Mutating a minibinder against phycobiliprotein ApcE

The target was the PBS-linker domain of phycobiliprotein ApcE from Galdieria sulphuraria.

Target sequence: DLQGLTLPQTYFLSSSTQFKYAMKPNLSVEEKNEIIRAAYRQVFERDIVKAYSLSLTKMESRVKIGQISMKEFIRALGKSSLYRKEFFDSFSNSRVVELAFRHFLGRGISSLEEFQKYFAIVSQEGLGGLVDTLINSKEYSDYFGEETVPYLRSLGEEAQECRNWGVQIKLFNYSARFQK

Starting binder sequence: SREEEIRRIKRLREDAARALKARWEAATDGEERARLQPELFRLGMRAFRFAMANPGSELNEEILDFASDVLESLA

Predicted structure:
Amino acid sequence: DLQGLTLPQTYFLSSSTQFKYAMKPNLSVEEKNEIIRAAYRQVFERDIVKAYSLSLTKMESRVKIGQISMKEFIRALGKSSLYRKEFFDSFSNSRVVELAFRHFLGRGISSLEEFQKYFAIVSQEGLGGLVDTLINSKEYSDYFGEETVPYLRSLGEEAQECRNWGVQIKLFNYSARFQK
Amino acid sequence: SREEEIRRIKRLREDAARALKARWEAATDGEERARLQPELFRLGMRAFRFAMANPGSELNEEILDFASDVLESLA
Repeated sequence: DLQGLTLPQTYFLSSSTQFKYAMKPNLSVEEKNEIIRAAYRQVFERDIVKAYSLSLTKMESRVKIGQISMKEFIRALGKSSLYRKEFFDSFSNSRVVELAFRHFLGRGISSLEEFQKYFAIVSQEGLGGLVDTLINSKEYSDYFGEETVPYLRSLGEEAQECRNWGVQIKLFNYSARFQK
Repeated sequence: SREEEIRRIKRLREDAARALKARWEAATDGEERARLQPELFRLGMRAFRFAMANPGSELNEEILDFASDVLESLA
């Protein structure tokens, strides 16, 4: 369906109306696993079976016990070989930048000036520099701090612009359920 | 059909972006170029996001290539 999933624009108007996944030390194992699953869905746009990488499994354990922050876990995901393979190696830099904005800031690029800045960063510093710049930004800290998994903040101007965010849209719809 | 609708939208958006890009390249007035750049960016991003929102279409690679050319001319 070219019209795709129809999402009311009102879901973009209040972050206080969305369920947010935040890692905390005294959560149950099941609650921590749910938060990890949300992180994978946000960054990789799909569920991740944990047999993919020893380093991802290790980083999972570290964030669950509080040895690293969620912010540092998200950074590790963006710098992983899996992320590079799925979202960097086959794409133009313009596509890479837009995808990284969606994954790490929960929105698309908003202006030409912003595009030019981050295009230059990925061209000069590669994927790692792009990921670090987004996660180290004031905007990241303001919306997600150290422990909140990035979440979808803007679906764009048309509902069909969000269709390839399938897993992220499912997370958003789950959150909206608690608004009614 | 759905494929026909995608092709029609692709043609309309690419034609608009080509026309705007030609005006931008031909503009000799710095203020005119500065006014045209954000609009060309928006057209490039709409095409880009349209392809990303319609992952099953055979036309997607052409749309993404076109959008990338437009956006990178502005980089």

Nothing was measured experimentally; all structures and binding effects are computational predictions.

The first variant changed binder residues Arg2 to Met, Gln37 to Ile, Pro38 to Ser and Met45 to Gly. Gln37 and, faintly, Pro38 had touched target Leu112, while Met45 lay against target Glu98. The set hurt predicted binding badly. The binder could no longer be placed reliably, perhaps because glycine removes an interface side chain and tends to destabilize helices.

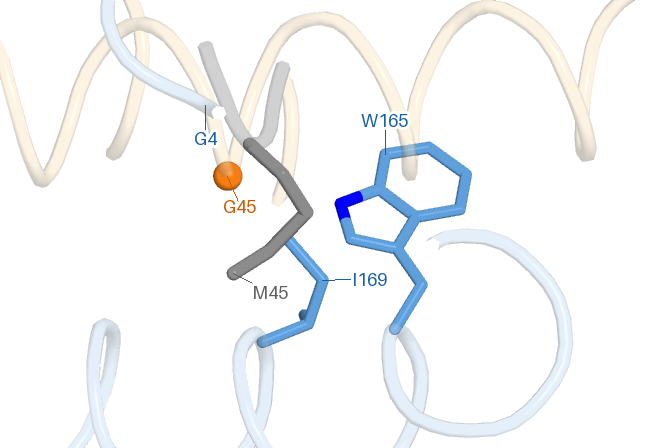
Met45 to Gly near target Gly4, Trp165 and Ile169, with the old binder overlaid on the new pose (old side chain gray, new orange, target residues blue). Here and below, any dashes link polar atoms that lie close in one sampled model; the discussion ignores those that don't recur across predictions.

The next variant made Arg2 to Ile, Glu5 to Val, Arg49 to Glu and Asn54 to Val. Only Arg49 had steady contacts, forming a salt bridge with target Glu98 and a hydrogen bond to the target's Ile109 backbone. With these mutations, the binder was expected to bind less tightly. The pose shifted, and Glu49 engaged target Arg163 and Asn164. Reversing the charge probably turned attraction to Glu98 into repulsion.

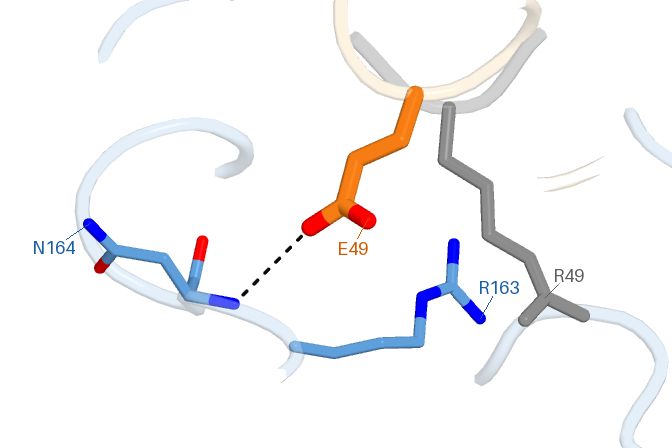
Overlay of Arg49 to Glu, with target Arg163 and Asn164.

Again from the starting binder came Arg2 to Leu, Phe41 to Thr, Arg46 to Tyr and Leu71 to Met. Phe41 had covered target Ser111, Leu112 and Phe115, Leu71 had met target Ser94 and Phe115, and Arg46 had paired with target Glu158. What this did, basically, was sharply reduce predicted binding. No dependable placement emerged. Small, polar threonine seemed a poor substitute for a ring on a hydrophobic patch, though losing the Arg46 charge may also have mattered.

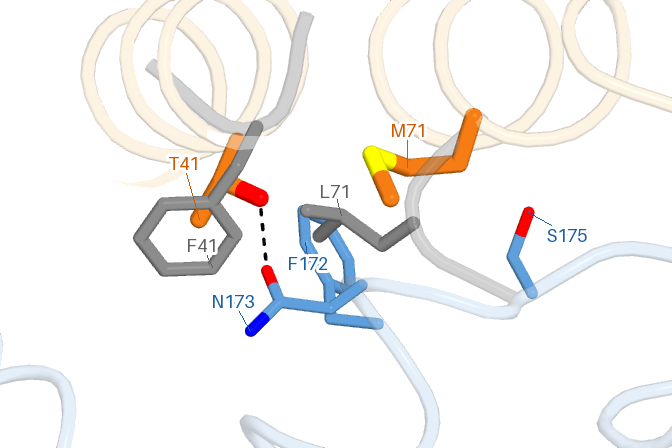
Overlay of Leu71 to Met and Phe41 to Thr, with target Phe172, Asn173 and Ser175.

The fourth variant combined Glu5 to Arg, Leu12 to Glu, Gln37 to Glu and Leu64 to Phe. Gln37 had rested on target Leu112, and Leu64 had grazed target Arg95. After these mutations, the binder showed a predicted gain in affinity over the start and became the working design. Arg5, Glu37 and Phe64 only brushed target Asp1, Leu112 and Arg95, respectively. Elsewhere, binder Met45 reached target Ile109, and binder Asn54 hydrogen-bonded to target Arg163. Better seating was plausible, but no single mutation could be credited.

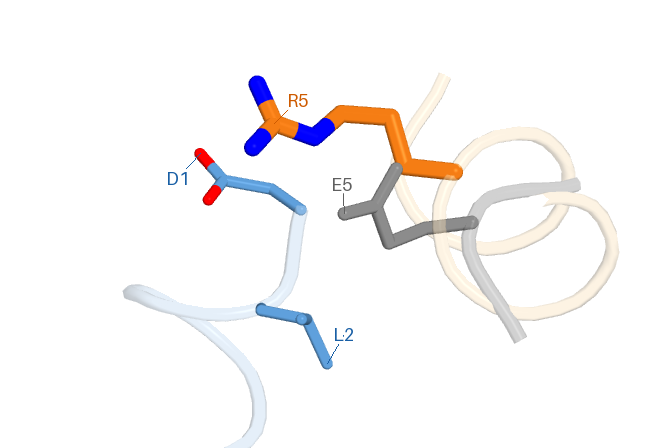
Overlay of Glu5 to Arg, with target Asp1 and Leu2.

The working design then received Ile6 to Val, Ile9 to Leu, Pro38 to Asp and Ser68 to Asp. Of these, only Pro38 had even a light contact, with target Leu112. The combination weakened predicted binding. In a shifted pose, Asp68 formed a salt bridge with target Arg95 and hydrogen bonds to target Ser92 and Ser94. Packing lost by binder Met45, Arg46 and Phe48 may have outweighed those additions.

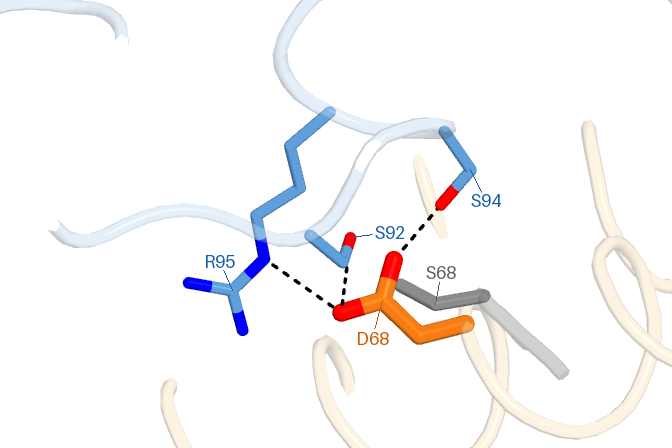
Overlay of Ser68 to Asp, with target Ser92, Ser94 and Arg95.

Next for consideration were Ile6 to Tyr and Glu72 to Pro. Ile6 had no steady partner, whereas Glu72 had hydrogen-bonded to target Ser94 and leaned on target Phe119. The pair severely hurt computed binding. The binder's position became uncertain, possibly because proline, lacking a backbone amide hydrogen, disrupted the end of the third helix.

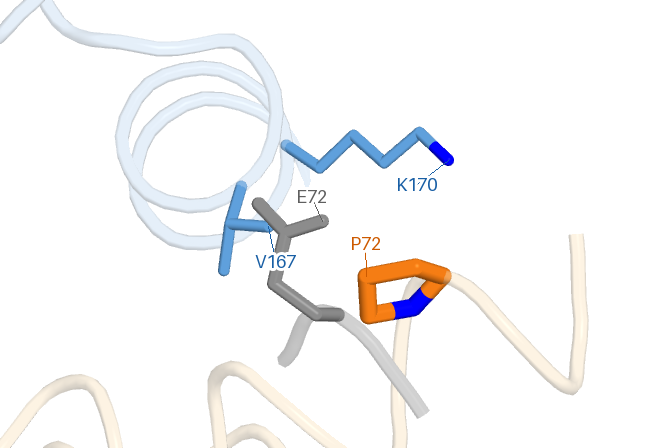
Overlay of Glu72 to Pro, with target Val167 and Lys170.

The seventh variant carried Pro38 to Asp, Met52 to Glu, Leu59 to His and Ser68 to Asp. Pro38 had skimmed target Leu112, and Met52 had sat loosely among target Arg95, Glu98, Arg102 and Asn164. With these mutations, the binder was expected to bind about as tightly, and the working design stayed. Glu52 paired with target Arg102 and Asp68 with target Arg95, but the pose moved and binder Met45 and Phe48 lost some packing. Gains and losses may have cancelled.

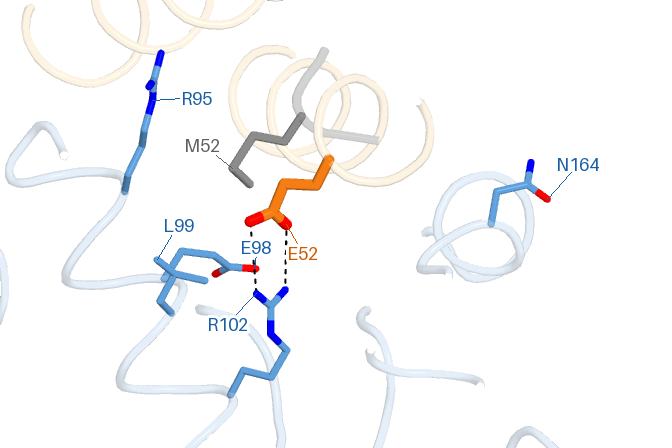
Met52 to Glu, with target Arg95, Glu98, Leu99, Arg102 and Asn164.

In the binder's first helix came Arg2 to Glu, Arg5 to Glu, Glu12 to Leu and Arg13 to Tyr. Arg5 had brushed target Asp1, and Arg13 had formed a salt bridge with target Glu158. What these did was leave predicted binding roughly as it was, so none was kept. The helix now lay along target Leu171, Tyr174 and Phe178, with Glu5 pairing with target Arg177. This new surface apparently only compensated for the contacts given up.

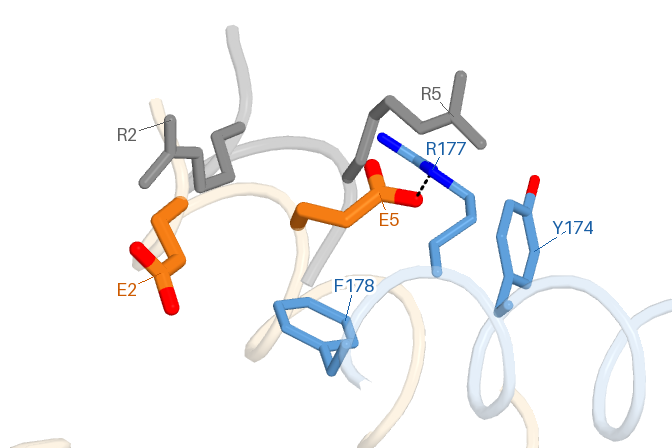
Overlay of Arg5 to Glu and Arg2 to Glu, with target Tyr174, Arg177 and Phe178.

The ninth variant changed Phe41 to Val and Glu72 to Met. Phe41 had rested on target Ser111, Leu112 and Phe115, and Glu72 had contacted target Ser94 and Phe119. Afterward, the binder showed a large predicted loss in affinity relative to the working design. No reliable binding arrangement was found. Valine is hydrophobic but probably too short to replace the ring, consistent with the threonine variant, although neither isolated position 41.

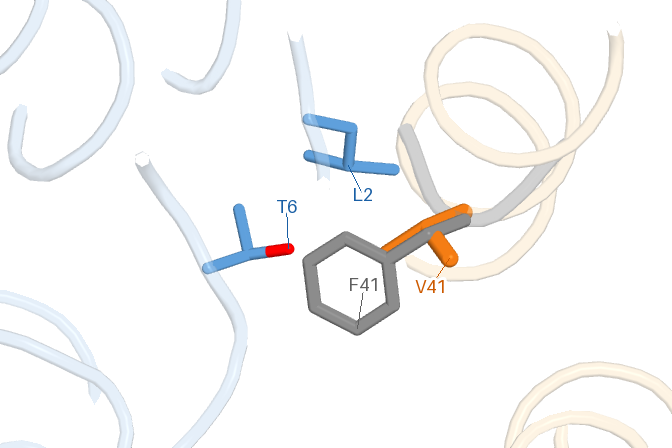
Overlay of Phe41 to Val, with target Leu2 and Thr6.

Phe48 to Tyr, Arg49 to His, Phe50 to Leu and Asn54 to Gln followed. Phe48 had touched target Ser94 and Arg95, Arg49 had paired with target Glu98 and Glu161, Phe50 had met target Gln160, and Asn54 had bonded to target Arg163. These mutations weakened modelled binding. In an altered pose, Tyr48 hydrogen-bonded to the target's Arg95 backbone and His49 to target Glu98. Shorter and mostly neutral, histidine likely could not make up for arginine's salt bridges.

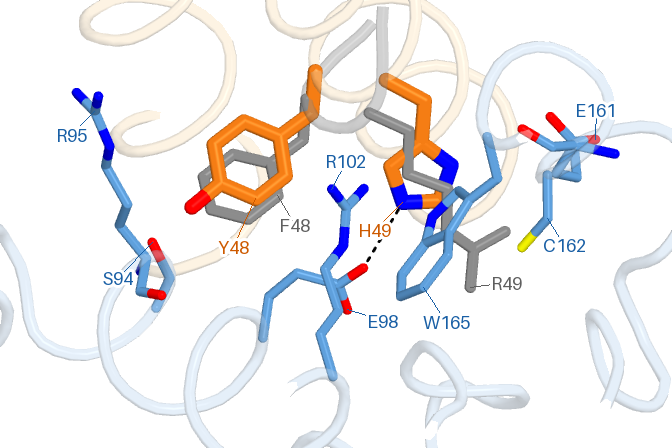
Overlay of Arg49 to His and Phe48 to Tyr, with target residues including Arg95, Glu98, Glu161 and Trp165.

The eleventh variant brought Ala27 to Ser, in a loop without steady target contact, and Phe50 to Leu, where the ring had touched target Gln160. It probably hurt predicted binding and was set aside. Leu50 still reached Gln160, while binder Met45, Arg46 and Glu72 lost contacts and the first helix gained others. The contacts offered no clear explanation.

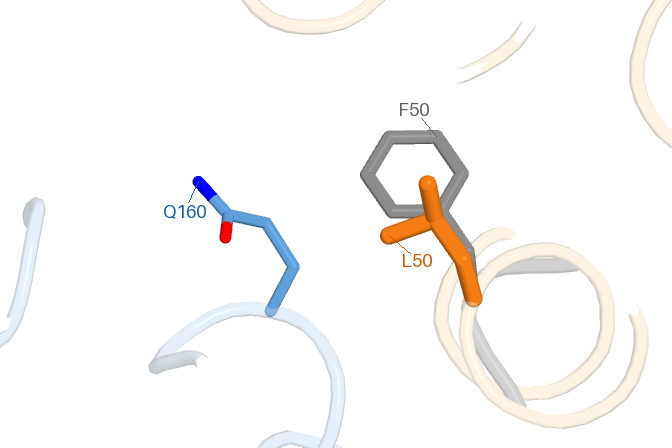
Phe50 to Leu, with target Gln160.

Then came Ile9 to Leu, Phe48 to Met, Met52 to Glu and Glu72 to Asn. Ile9 had no steady partner, Phe48 had lain on target Ser94 and Arg95, Met52 had made only glancing contacts, and Glu72 had met target Ser94 and Phe119. With these mutations, the binder was expected to bind slightly more tightly, and it became the working design. As the pose shifted, Leu9 reached target Asp1 and Leu2, Met48 lay along target Arg95 and Glu98, Glu52 paired with target Arg102, and Asn72 stayed against target Phe119. Flexible methionine may have suited the carbon stems of its charged neighbors.

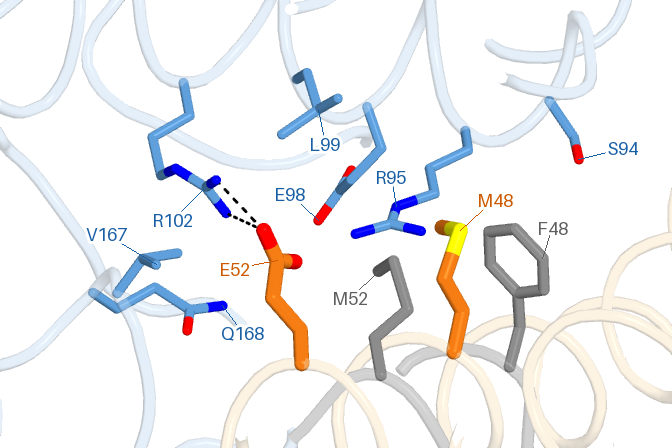
Met52 to Glu and Phe48 to Met, with target residues including Ser94, Arg95, Glu98 and Arg102.

That design received Arg2 to Met, Ile6 to Phe, Arg46 to Tyr and Glu52 to Ser. Arg2 had touched target Trp165 and Ile6 had grazed target Leu2, while Arg46 and Glu52 had formed salt bridges with target Glu158 and Arg102, respectively. The effect, basically, was to reduce predicted binding greatly. The binder moved, setting Tyr46 against a largely hydrophobic patch including target Leu7, Trp165 and Ile169. Both variants containing Tyr46 fared very poorly, suggesting that the Glu158 pairing helped orient the binder.

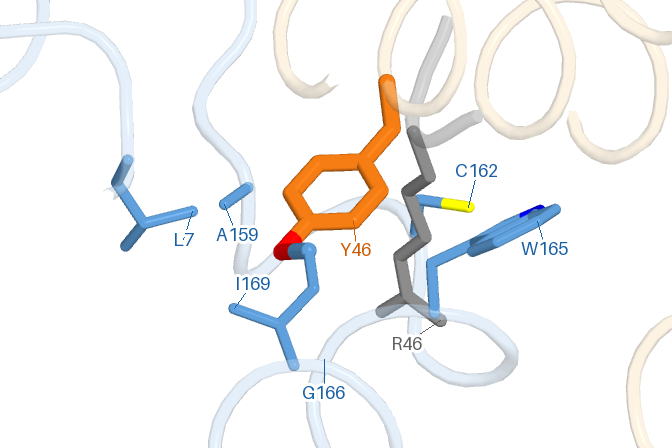
Overlay of Arg46 to Tyr, with target residues including Leu7, Cys162, Trp165 and Ile169.

Another variant reverted Leu9 to Ile and Glu52 to Met. Leu9 had contacted target Asp1 and Leu2, and Glu52 had paired with target Arg102. After these reversions, the binder showed a slight predicted gain in affinity, and both were kept. Ile9 had no steady contact, while Met52 settled on target Leu99 and binder Ala53 on target Asn164. Hydrophobic packing may have been worth as much as the salt bridge or more. The result also pointed to Met48, Asn72 or both as the likely source of the earlier slight gain.

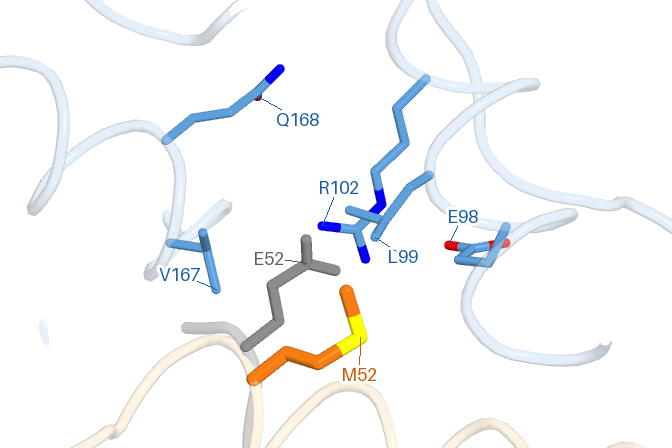
Glu52 to Met, with target Glu98, Leu99, Arg102, Val167 and Gln168.

This was the best design overall, predicted to bind far better than the start. It retained Glu5 to Arg, Leu12 to Glu, Gln37 to Glu, Phe48 to Met, Leu64 to Phe and Glu72 to Asn.

Final binder sequence: SREERIRRIKREREDAARALKARWEAATDGEERARLEPELFRLGMRAMRFAMANPGSELNEEIFDFASDVLNSLA

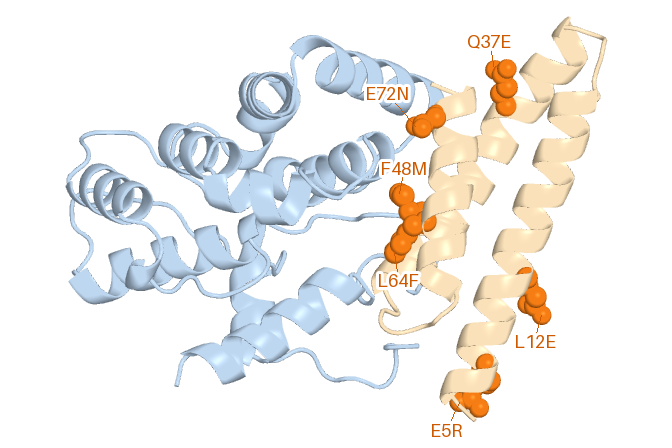
The final complex, with the target pale blue, the binder pale orange and side chains that differ from the start as orange spheres.

The predictions favored an interface carried by the binder's second and third helices. Bulky hydrophobic side chains suited positions 41 and 71, with Phe41 covering target Leu112 and Phe115, and Leu71 meeting target Ser94 and Phe115. Arginine suited position 46, opposite target Glu158, and position 49, where it reached target Glu98 and the Ile109 backbone. Binder Arg13 also paired with Glu158 but appeared replaceable when other contacts compensated. Flexible, nonpolar methionines at 45, 48 and 52 fitted along target Arg95, Glu98, Leu99 and Ile109, flanked by binder Phe64 on target Arg95 and binder Asn72 and Ala75 on target Phe119.

The predictions disfavored variants with a small residue at 41, glycine at 45, proline at 72, or replacements for Arg46 or Arg49. Extra salt bridges and first-helix contacts did not reliably help when the central packing slipped. Because every variant carried several mutations, these preferences for individual positions remain inferences.